# Designing a nanobody against a TumE family protein

The target is a toxin-antitoxin system TumE family protein from Bacillaceae.

Target sequence: MIQNATNFTVIQLEFGDVILDIRDGDGSGRTSTGLTQRKLIKLIDGSYIRIREHLSKSSEIDLYFYDWFGPDGKELLKFHSENHDEDKRYQTKTEPFHIHIPEELRLSSMTRLPNYNHRDLYGILEFVRLHLTLIQIYR

Starting nanobody, numbered sequentially along its chain: QVQLQESGGGLVQAGGSLRLSCAASGNISSDRNSGWYRQAPGKEREFVAGISPRRTNYADSVKGRFTISRDNAKNTVYLQMNSLKPEDTAVYYCAAYDKPKRQAYWGQGTQVTVSS

Co-folded model of the target and the binder:
Amino acid sequence: MIQNATNFTVIQLEFGDVILDIRDGDGSGRTSTGLTQRKLIKLIDGSYIRIREHLSKSSEIDLYFYDWFGPDGKELLKFHSENHDEDKRYQTKTEPFHIHIPEELRLSSMTRLPNYNHRDLYGILEFVRLHLTLIQIYR
Amino acid sequence: QVQLQESGGGLVQAGGSLRLSCAASGNISSDRNSGWYRQAPGKEREFVAGISPRRTNYADSVKGRFTISRDNAKNTVYLQMNSLKPEDTAVYYCAAYDKPKRQAYWGQGTQVTVSS
Repeated sequence: MIQNATNFTVIQLEFGDVILDIRDGDGSGRTSTGLTQRKLIKLIDGSYIRIREHLSKSSEIDLYFYDWFGPDGKELLKFHSENHDEDKRYQTKTEPFHIHIPEELRLSSMTRLPNYNHRDLYGILEFVRLHLTLIQIYR
Repeated sequence: QVQLQESGGGLVQAGGSLRLSCAASGNISSDRNSGWYRQAPGKEREFVAGISPRRTNYADSVKGRFTISRDNAKNTVYLQMNSLKPEDTAVYYCAAYDKPKRQAYWGQGTQVTVSS
């Protein structure tokens, strides 16, 4: 699947019901370069998503890391596309697309889960929006 | 086929007010997300205000001074800008996102100039 670099202006518009702000830089002290996009998406519940997209020369995503953290900085979910071709212990059925679950929330000894449906930022944010919407309704 | 038309820009003195309008035409969902962005010369386009069916959201620099609203019967989104400052000078663009089509639409922009 070929994915173009994320248009963060459109992301902010599309998900304006849950996004407070999108800032350049992913909180590591590094900001975007010509072939790497680094953004921080602040969400209405105080949680945030740290974004890194490594781009080809044609502005297609070669590799991404979308890490979702709670307001306290604890990891919630990480959506990655890095490849683990050489080590089957870290492979999932959906390689290179996988989900990292924090150690305290794991249901098994595996550190990664397959990612069938949340393989781009739009799909991930649809999932996040549904979660945030349900929390606000039932708070 | 979907078009956004901005109006209401102009020249105003600091402390003054303007109301921008963005009328939508064509086949676009009434539950769309809409927003206002602005771009000053030599700067990147930045978010100003957004409105969805459930909430509004504002950039920190305009909170308490600007109000976004929508009239669904007229397919129009408004930006009421009060207590204007020279740093609010920019071309203001309205935008809308049509969720079924997964398509963003942009207006042509309207100039707002705030003199000191």

All structures and binding outcomes here are computed predictions, and none has been measured.

## Mutant 1

Are R55L and Q103E likely to make the binder stickier toward the target?

Result: No, binding is likely unchanged, so the starting design remains the parent sequence, the best so far.

In CDR2, R55 rests against target D17 and I44, while the shorter, uncharged leucine keeps only D17. Position 103 in CDR3 makes no lasting contact in either form. Binder D60 gains a salt bridge to target R23, which may offset the lost packing.

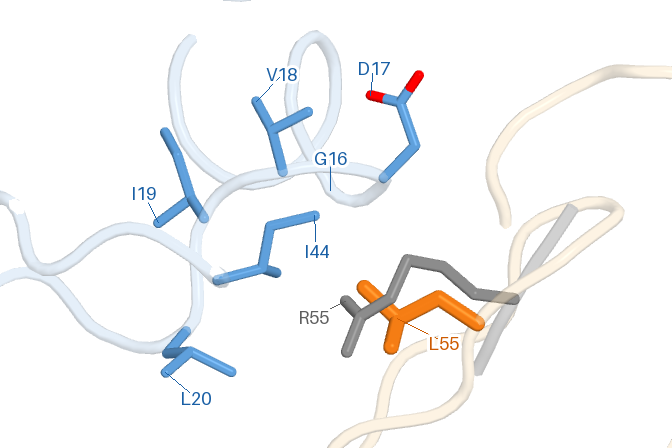
R55L near target D17 and I44, with the old side chain gray, the new one orange and target residues blue. Dashes in these pictures mark polar contacts in a single prediction; the text goes by what most predictions agree on, which may be fewer bonds.

## Mutant 2

What's the likely effect of R54G?

Result: Likely no real change in binding. The parent sequence stays.

R54 in CDR2 only grazes target T133, Q136 and I137, and glycine has no steady contact. In this pose the arginine apparently contributes little.

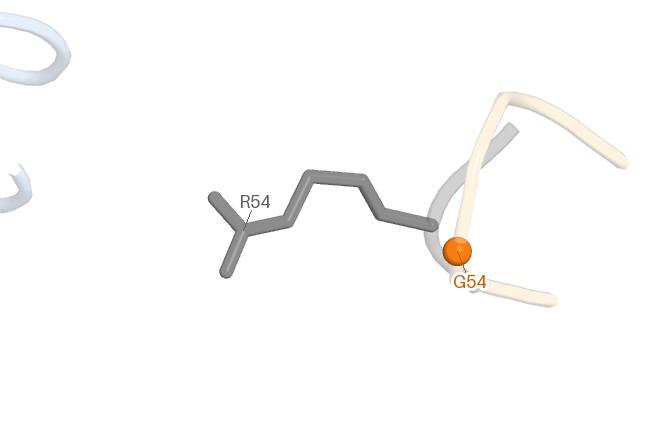
R54G, with no target residue near enough to be drawn.

## Mutant 3

Up, down, or flat: predicted binding after Y97N and A104Y?

Result: Flat. Neither swap is kept.

In CDR3, Y97 packs against target V10, L13 and E14 and hydrogen-bonds to E14. Asparagine keeps the bond but packs only against L13. Meanwhile, position 104 goes from touching V10 to making all the contacts Y97 had. One tyrosine seems to stand in for the other along this target helix.

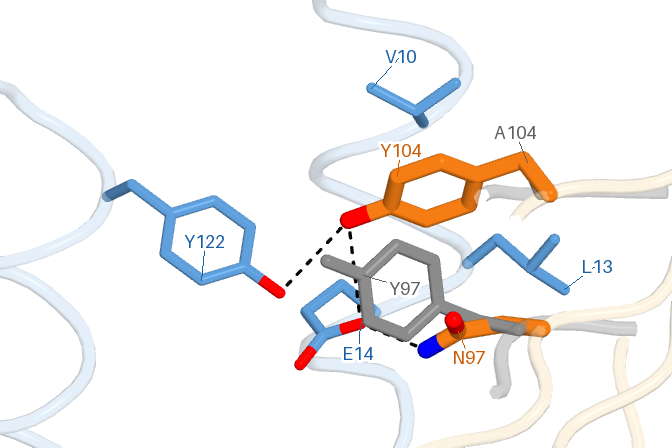
Y97N and A104Y beside target V10, L13 and E14.

## Mutant 4

Is the mutant with N33D and R102G predicted to bind more tightly than the parent sequence?

Result: No, predicted binding is far weaker, and both swaps are dropped.

The mutant has no reliable pose, so only the old contacts offer clues. N33 in CDR1 hydrogen-bonds to the backbone of target L13 and E14, and R102 in CDR3 forms a salt bridge with target E126. Aspartate lacks asparagine's hydrogen-bond donor and brings negative charge near acidic residues, while glycine cannot form the bridge. Either could be responsible.

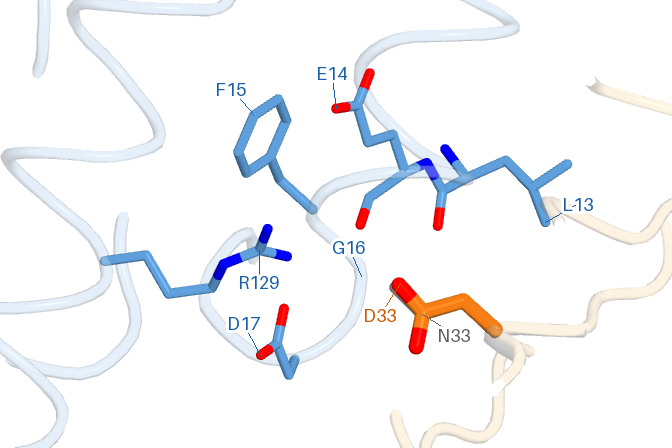
N33D laid onto the parent's pose, near target L13, E14 and D17.

## Mutant 5

Are S34D and R55F likely to make the binder stickier?

Result: Yes, likely stickier. This mutant becomes the parent sequence.

F55 keeps arginine's contacts with target D17 and I44 and adds G16 and L20. A flat ring plausibly suits this loop, where glycine leaves the backbone exposed. In CDR1, S34 brushes target L13, while D34 has no steady contact. The new packing points toward F55, but the pair does not separate the two contributions.

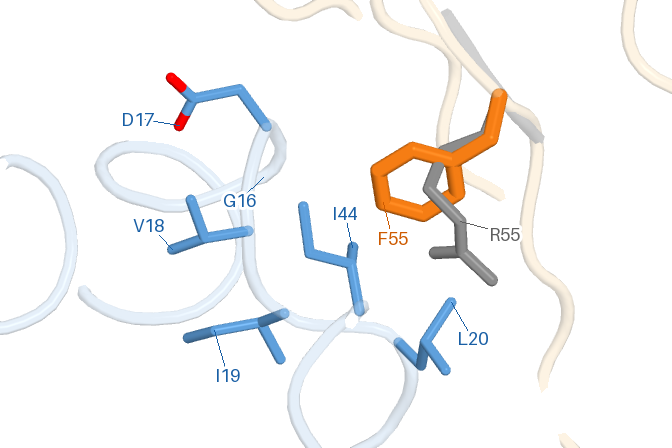
R55F beside target G16, D17, L20 and I44.

## Mutant 6

What's the likely effect of S52T and A104L?

Result: Likely a gain in binding. Both swaps join the parent sequence.

A104 only skims target L13, whereas leucine packs against target T9, plausibly adding nonpolar contact with the helix. In CDR2, S52 lies against target D17, but threonine just grazes L13.

The pose also shifts. Binder N33 trades its backbone hydrogen bonds for one to the side chain of target E14, and binder N57 settles against target G16. Either swap could drive this rearrangement.

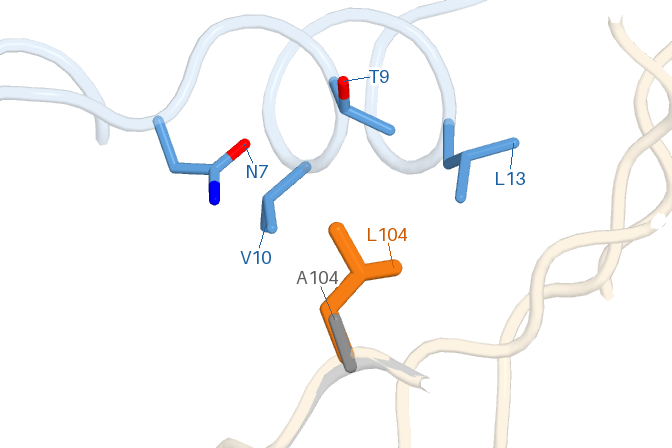
A104L near target T9, V10 and L13, with the old binder laid onto the new pose.

## Mutant 7

Up, down, or flat: expected binding after D34S and F55Y?

Result: Flat. The parent sequence keeps D34 and F55.

Tyrosine packs against target G16 and D17 as phenylalanine does, and adds hydrogen bonds to their backbone. Position 34 barely reaches target L13 either way. Both rings seem acceptable, and the new bonds may only repay the cost of taking a hydroxyl out of water.

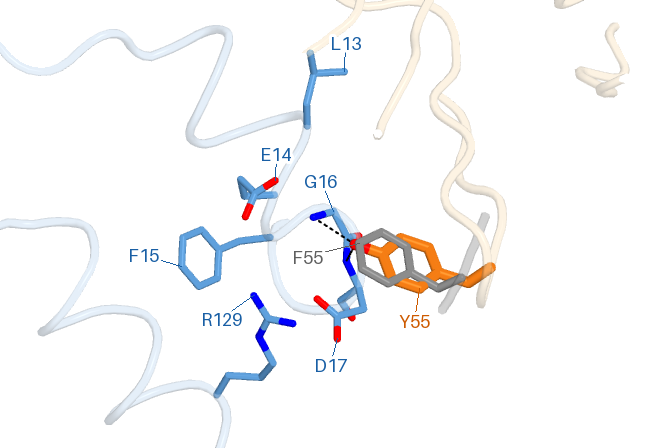
F55Y beside target G16 and D17.

## Mutant 8

With N57I and L104V, is the binder predicted to hold the target more tightly than the parent sequence does?

Result: No, it is predicted to bind far more weakly. Neither swap is kept.

No dependable pose emerges. In the parent, N57 in CDR2 sits against target G16 and L104 against target T9. Both replacements branch close to the backbone, so isoleucine might crowd the loop and the shorter valine might miss the helix. The blame cannot be assigned.

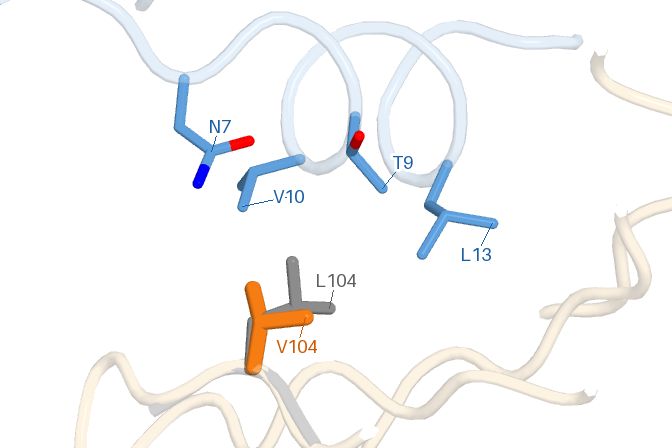
L104V laid onto the parent's pose, near target T9, V10 and L13.

## Mutant 9

Are R54K and N57G likely to make the binder stickier?

Result: No, likely far less sticky. The parent sequence stands.

In the parent's current pose, R54 forms salt bridges with target E14 and D17, despite lying near the like-charged target R129. Lysine keeps the charge but holds no contact, perhaps because it lacks arginine's reach and broad hydrogen-bonding tip. Glycine at 57 also gives up most of the contact with target G16, so both losses may matter.

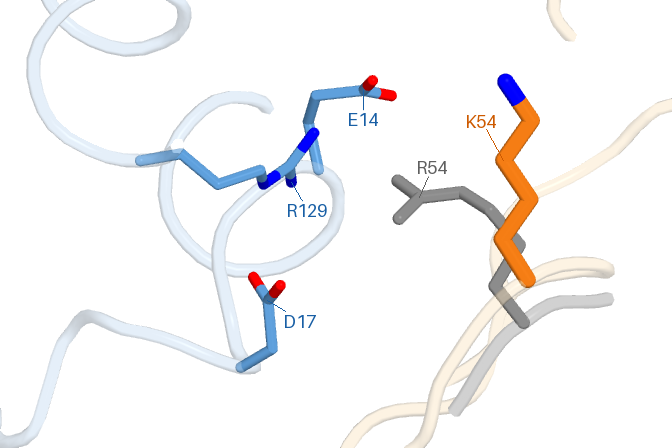
R54K near target E14, D17 and R129.

## Mutant 10

What's the likely effect of Y97N alone?

Result: Likely a gain in binding. N97 enters the parent sequence.

Both residues pack against target V10, so the contacts do not explain the gain. In mutant 3 this swap came with A104Y and an earlier pose, and the pair was neutral. Its value may depend on its neighbors.

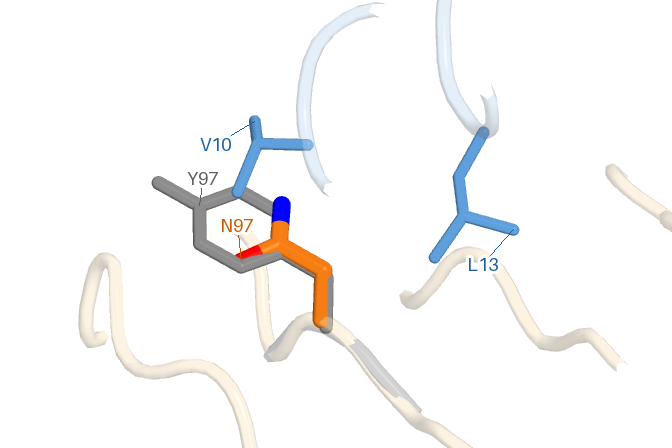
Y97N beside target V10 and L13.

## Mutant 11

Up, down, or flat: predicted binding after F55R and P100V?

Result: Down, by a wide margin. Both swaps are dropped.

Arginine still packs against target G16 and D17 and adds hydrogen bonds to the backbone of G16 and I19. However, binder N33 loses its bond to the target E14 side chain, and binder N57 leaves G16. Position 100 in CDR3 has no steady contact before or after, though removing proline could loosen the loop.

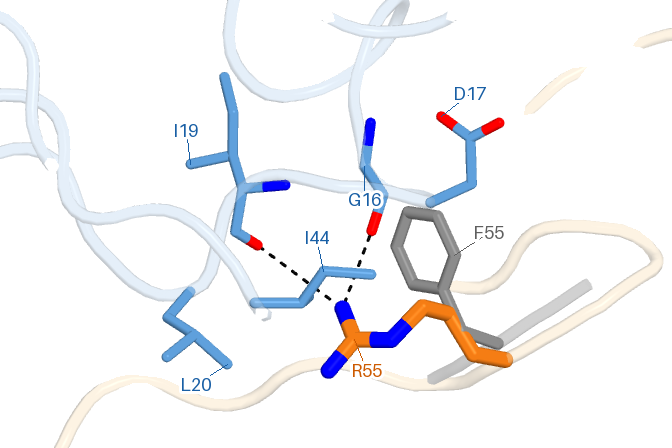
F55R near target G16, D17 and I19.

## Mutant 12

Is the mutant with N33W and L104Y expected to bind more tightly than the parent sequence?

Result: No, far weaker binding is expected, and the parent is retained.

N33 packs against target L13 and hydrogen-bonds to E14. Tryptophan spreads over Q12, L13 and G16 but loses that bond. Position 104 moves from target T9 and V10 to L13. The pose shifts, and binder F55 and N57 both lose target G16. The added bulk may push the binder out of place.

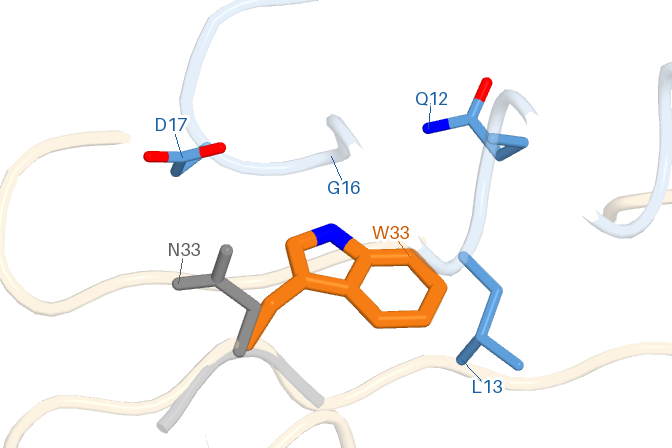
N33W near target Q12, L13 and G16, with the old binder laid onto the new pose.

## Mutant 13

Are G35V and N57S likely to make the binder stickier?

Result: No, likely much less sticky. Neither swap is carried forward.

The mutant cannot be placed with confidence. G35 in CDR1 lightly touches target L13 and may have no room for a side chain, while serine may be too short to replace N57 against target G16. Isoleucine, glycine and serine at 57 all accompany large losses, but always alongside another swap.

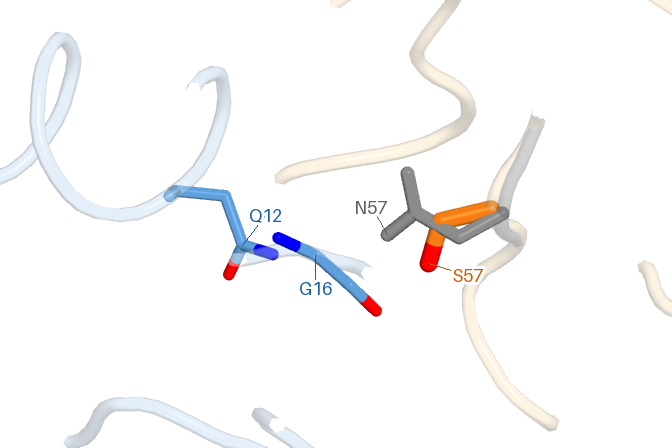
N57S laid onto the parent's pose, near target Q12 and G16.

## Mutant 14

What's the likely effect of F55R and L104T?

Result: Likely a loss in binding. The parent sequence stays.

Arginine replaces the ring's packing against target G16 with a backbone hydrogen bond, and leans on D17 and I44. Threonine, smaller and more polar than leucine, loses packing against target T9 and V10 and only brushes V10, L13 and E14. The pose shifts, with binder N33 and N57 losing the same contacts as in mutant 11.

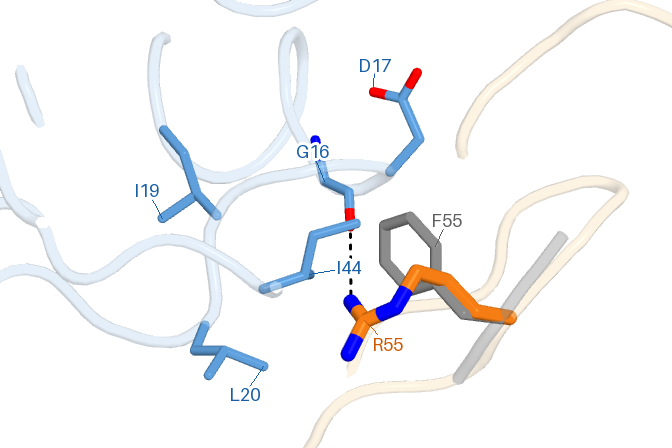
F55R near target G16, D17 and I44, with the old binder laid onto the new pose.

## Mutant 15

Up, down, or flat: computed binding after D34M?

Result: Down. D34 is kept.

Both residues barely reach target L13, so the effect looks indirect. In CDR3, N97 loses target V10 and K99 loses its salt bridge with target E14, although R102 gains contacts with target N7 and D120. Since serine seems tolerated in mutant 7, methionine's size or nonpolar character may unsettle CDR3.

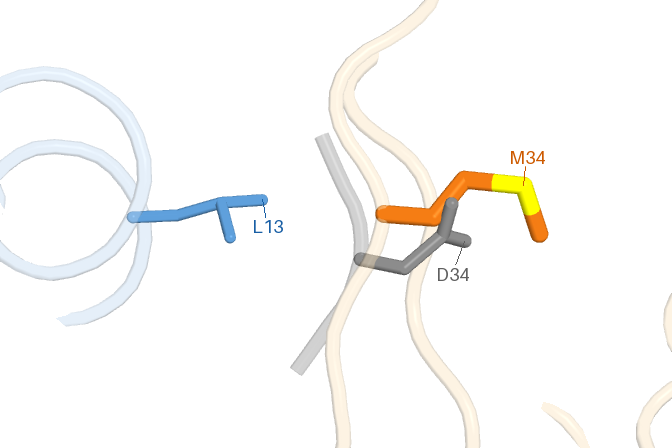
D34M beside target L13.

## Mutant 16

With F55R alone, is the binder predicted to bind more tightly than the parent sequence?

Result: No, predicted binding is far weaker. F55 stays.

Arginine again hydrogen-bonds to the backbone of target G16 instead of packing against it, and rests on D17 and I44. The pose shifts, costing binder N33 its bond to target E14 and binder N57 its packing against G16.

This swap alone can account for the losses in mutants 11 and 14, so neither shows that P100V or L104T is harmful. The ring probably helps hold the pose.

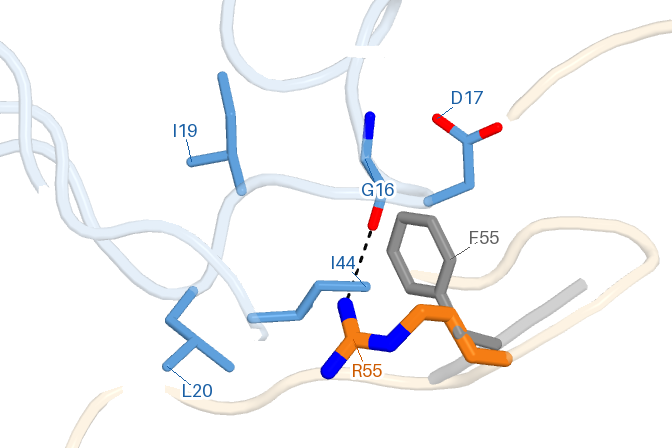
F55R near target G16, D17 and I44, with the old binder laid onto the new pose.

## Mutant 17

Are D34N and R54Y likely to make the binder stickier?

Result: No, likely less sticky. Both swaps are dropped.

Uncharged tyrosine loses R54's salt bridge with target D17 and finds no lasting contact, while position 34 still only skims target L13. The bridge is the more visible loss, though D34N may contribute. R54 seems dispensable in mutant 2, but there it has no such bridge to lose.

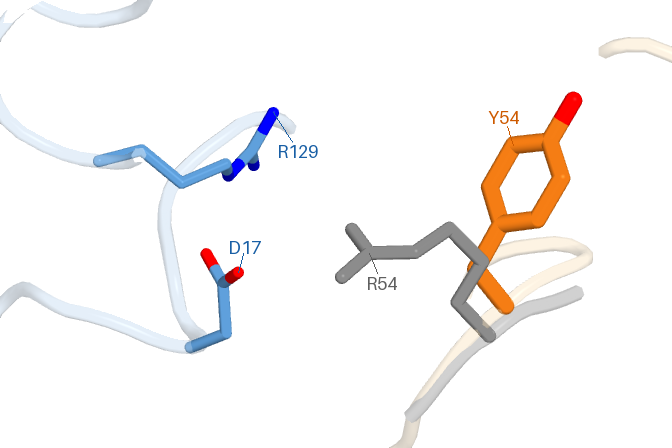
R54Y near target D17 and R129.

## Mutant 18

What's the likely effect of N97T?

Result: Likely a loss in binding. The parent sequence keeps N97.

Threonine packs against target V10 just as asparagine does, and binder R102 even gains contacts with target D120 and Y122. The contacts leave this loss unexplained.

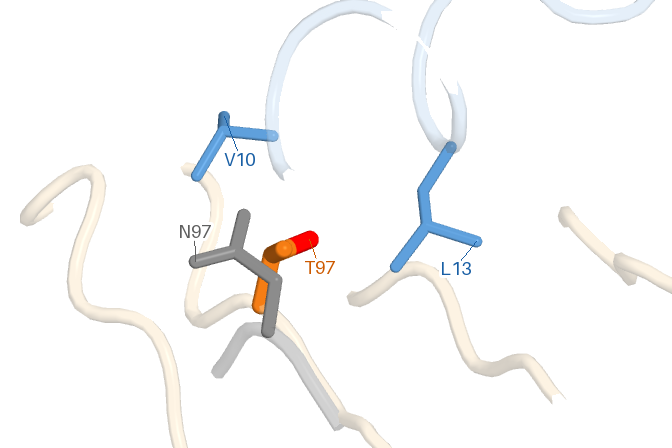
N97T beside target V10 and L13.

## What this target wants from a binder

The best design is mutant 10, carrying S34D, S52T, R55F, Y97N and A104L. It has a confidently modelled interface and is predicted to bind far better than the starting nanobody.

Final sequence: QVQLQESGGGLVQAGGSLRLSCAASGNISSDRNDGWYRQAPGKEREFVAGITPRFTNYADSVKGRFTISRDNAKNTVYLQMNSLKPEDTAVYYCAANDKPKRQLYWGQGTQVTVSS

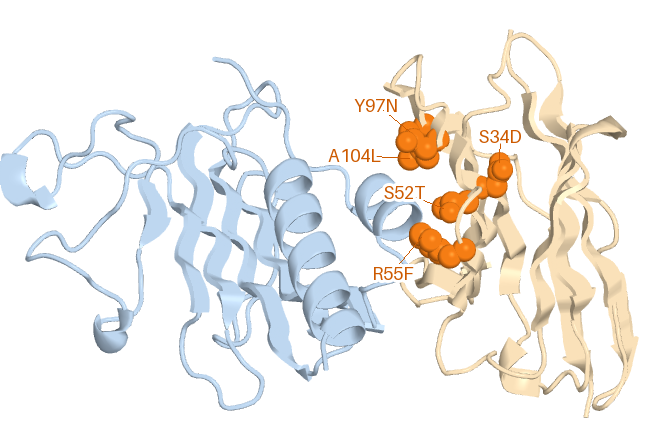
The final complex, with the target pale blue, the binder pale orange and the changed side chains as orange spheres.

The predictions favor a binder that covers the target helix around T9 to E14 and the following loop at G16 and D17. On the helix, framework Y37 and W106 pack against target T9, and framework F47 against Q12. Leucine at binder position 104 covers T9 and V10, though its benefit is never isolated. At 97, also against V10, asparagine is favored over tyrosine and threonine.

At the loop, the predictions favor an aromatic ring at binder position 55, with N57 alongside. Polar residues complete the interface: binder N33 hydrogen-bonds to target E14, K99 forms a salt bridge with E14, and R54 forms one with D17.

In this pose, the clearest swaps to avoid are F55R, D34M and N97T, each predicted to weaken binding on its own. Replacing binder N33, G35, R54 or N57 also looks risky, though that evidence comes from paired swaps. Throughout, the predictions tend to favor preserving the fit along the helix and loop over adding bulk or extra hydrogen bonds.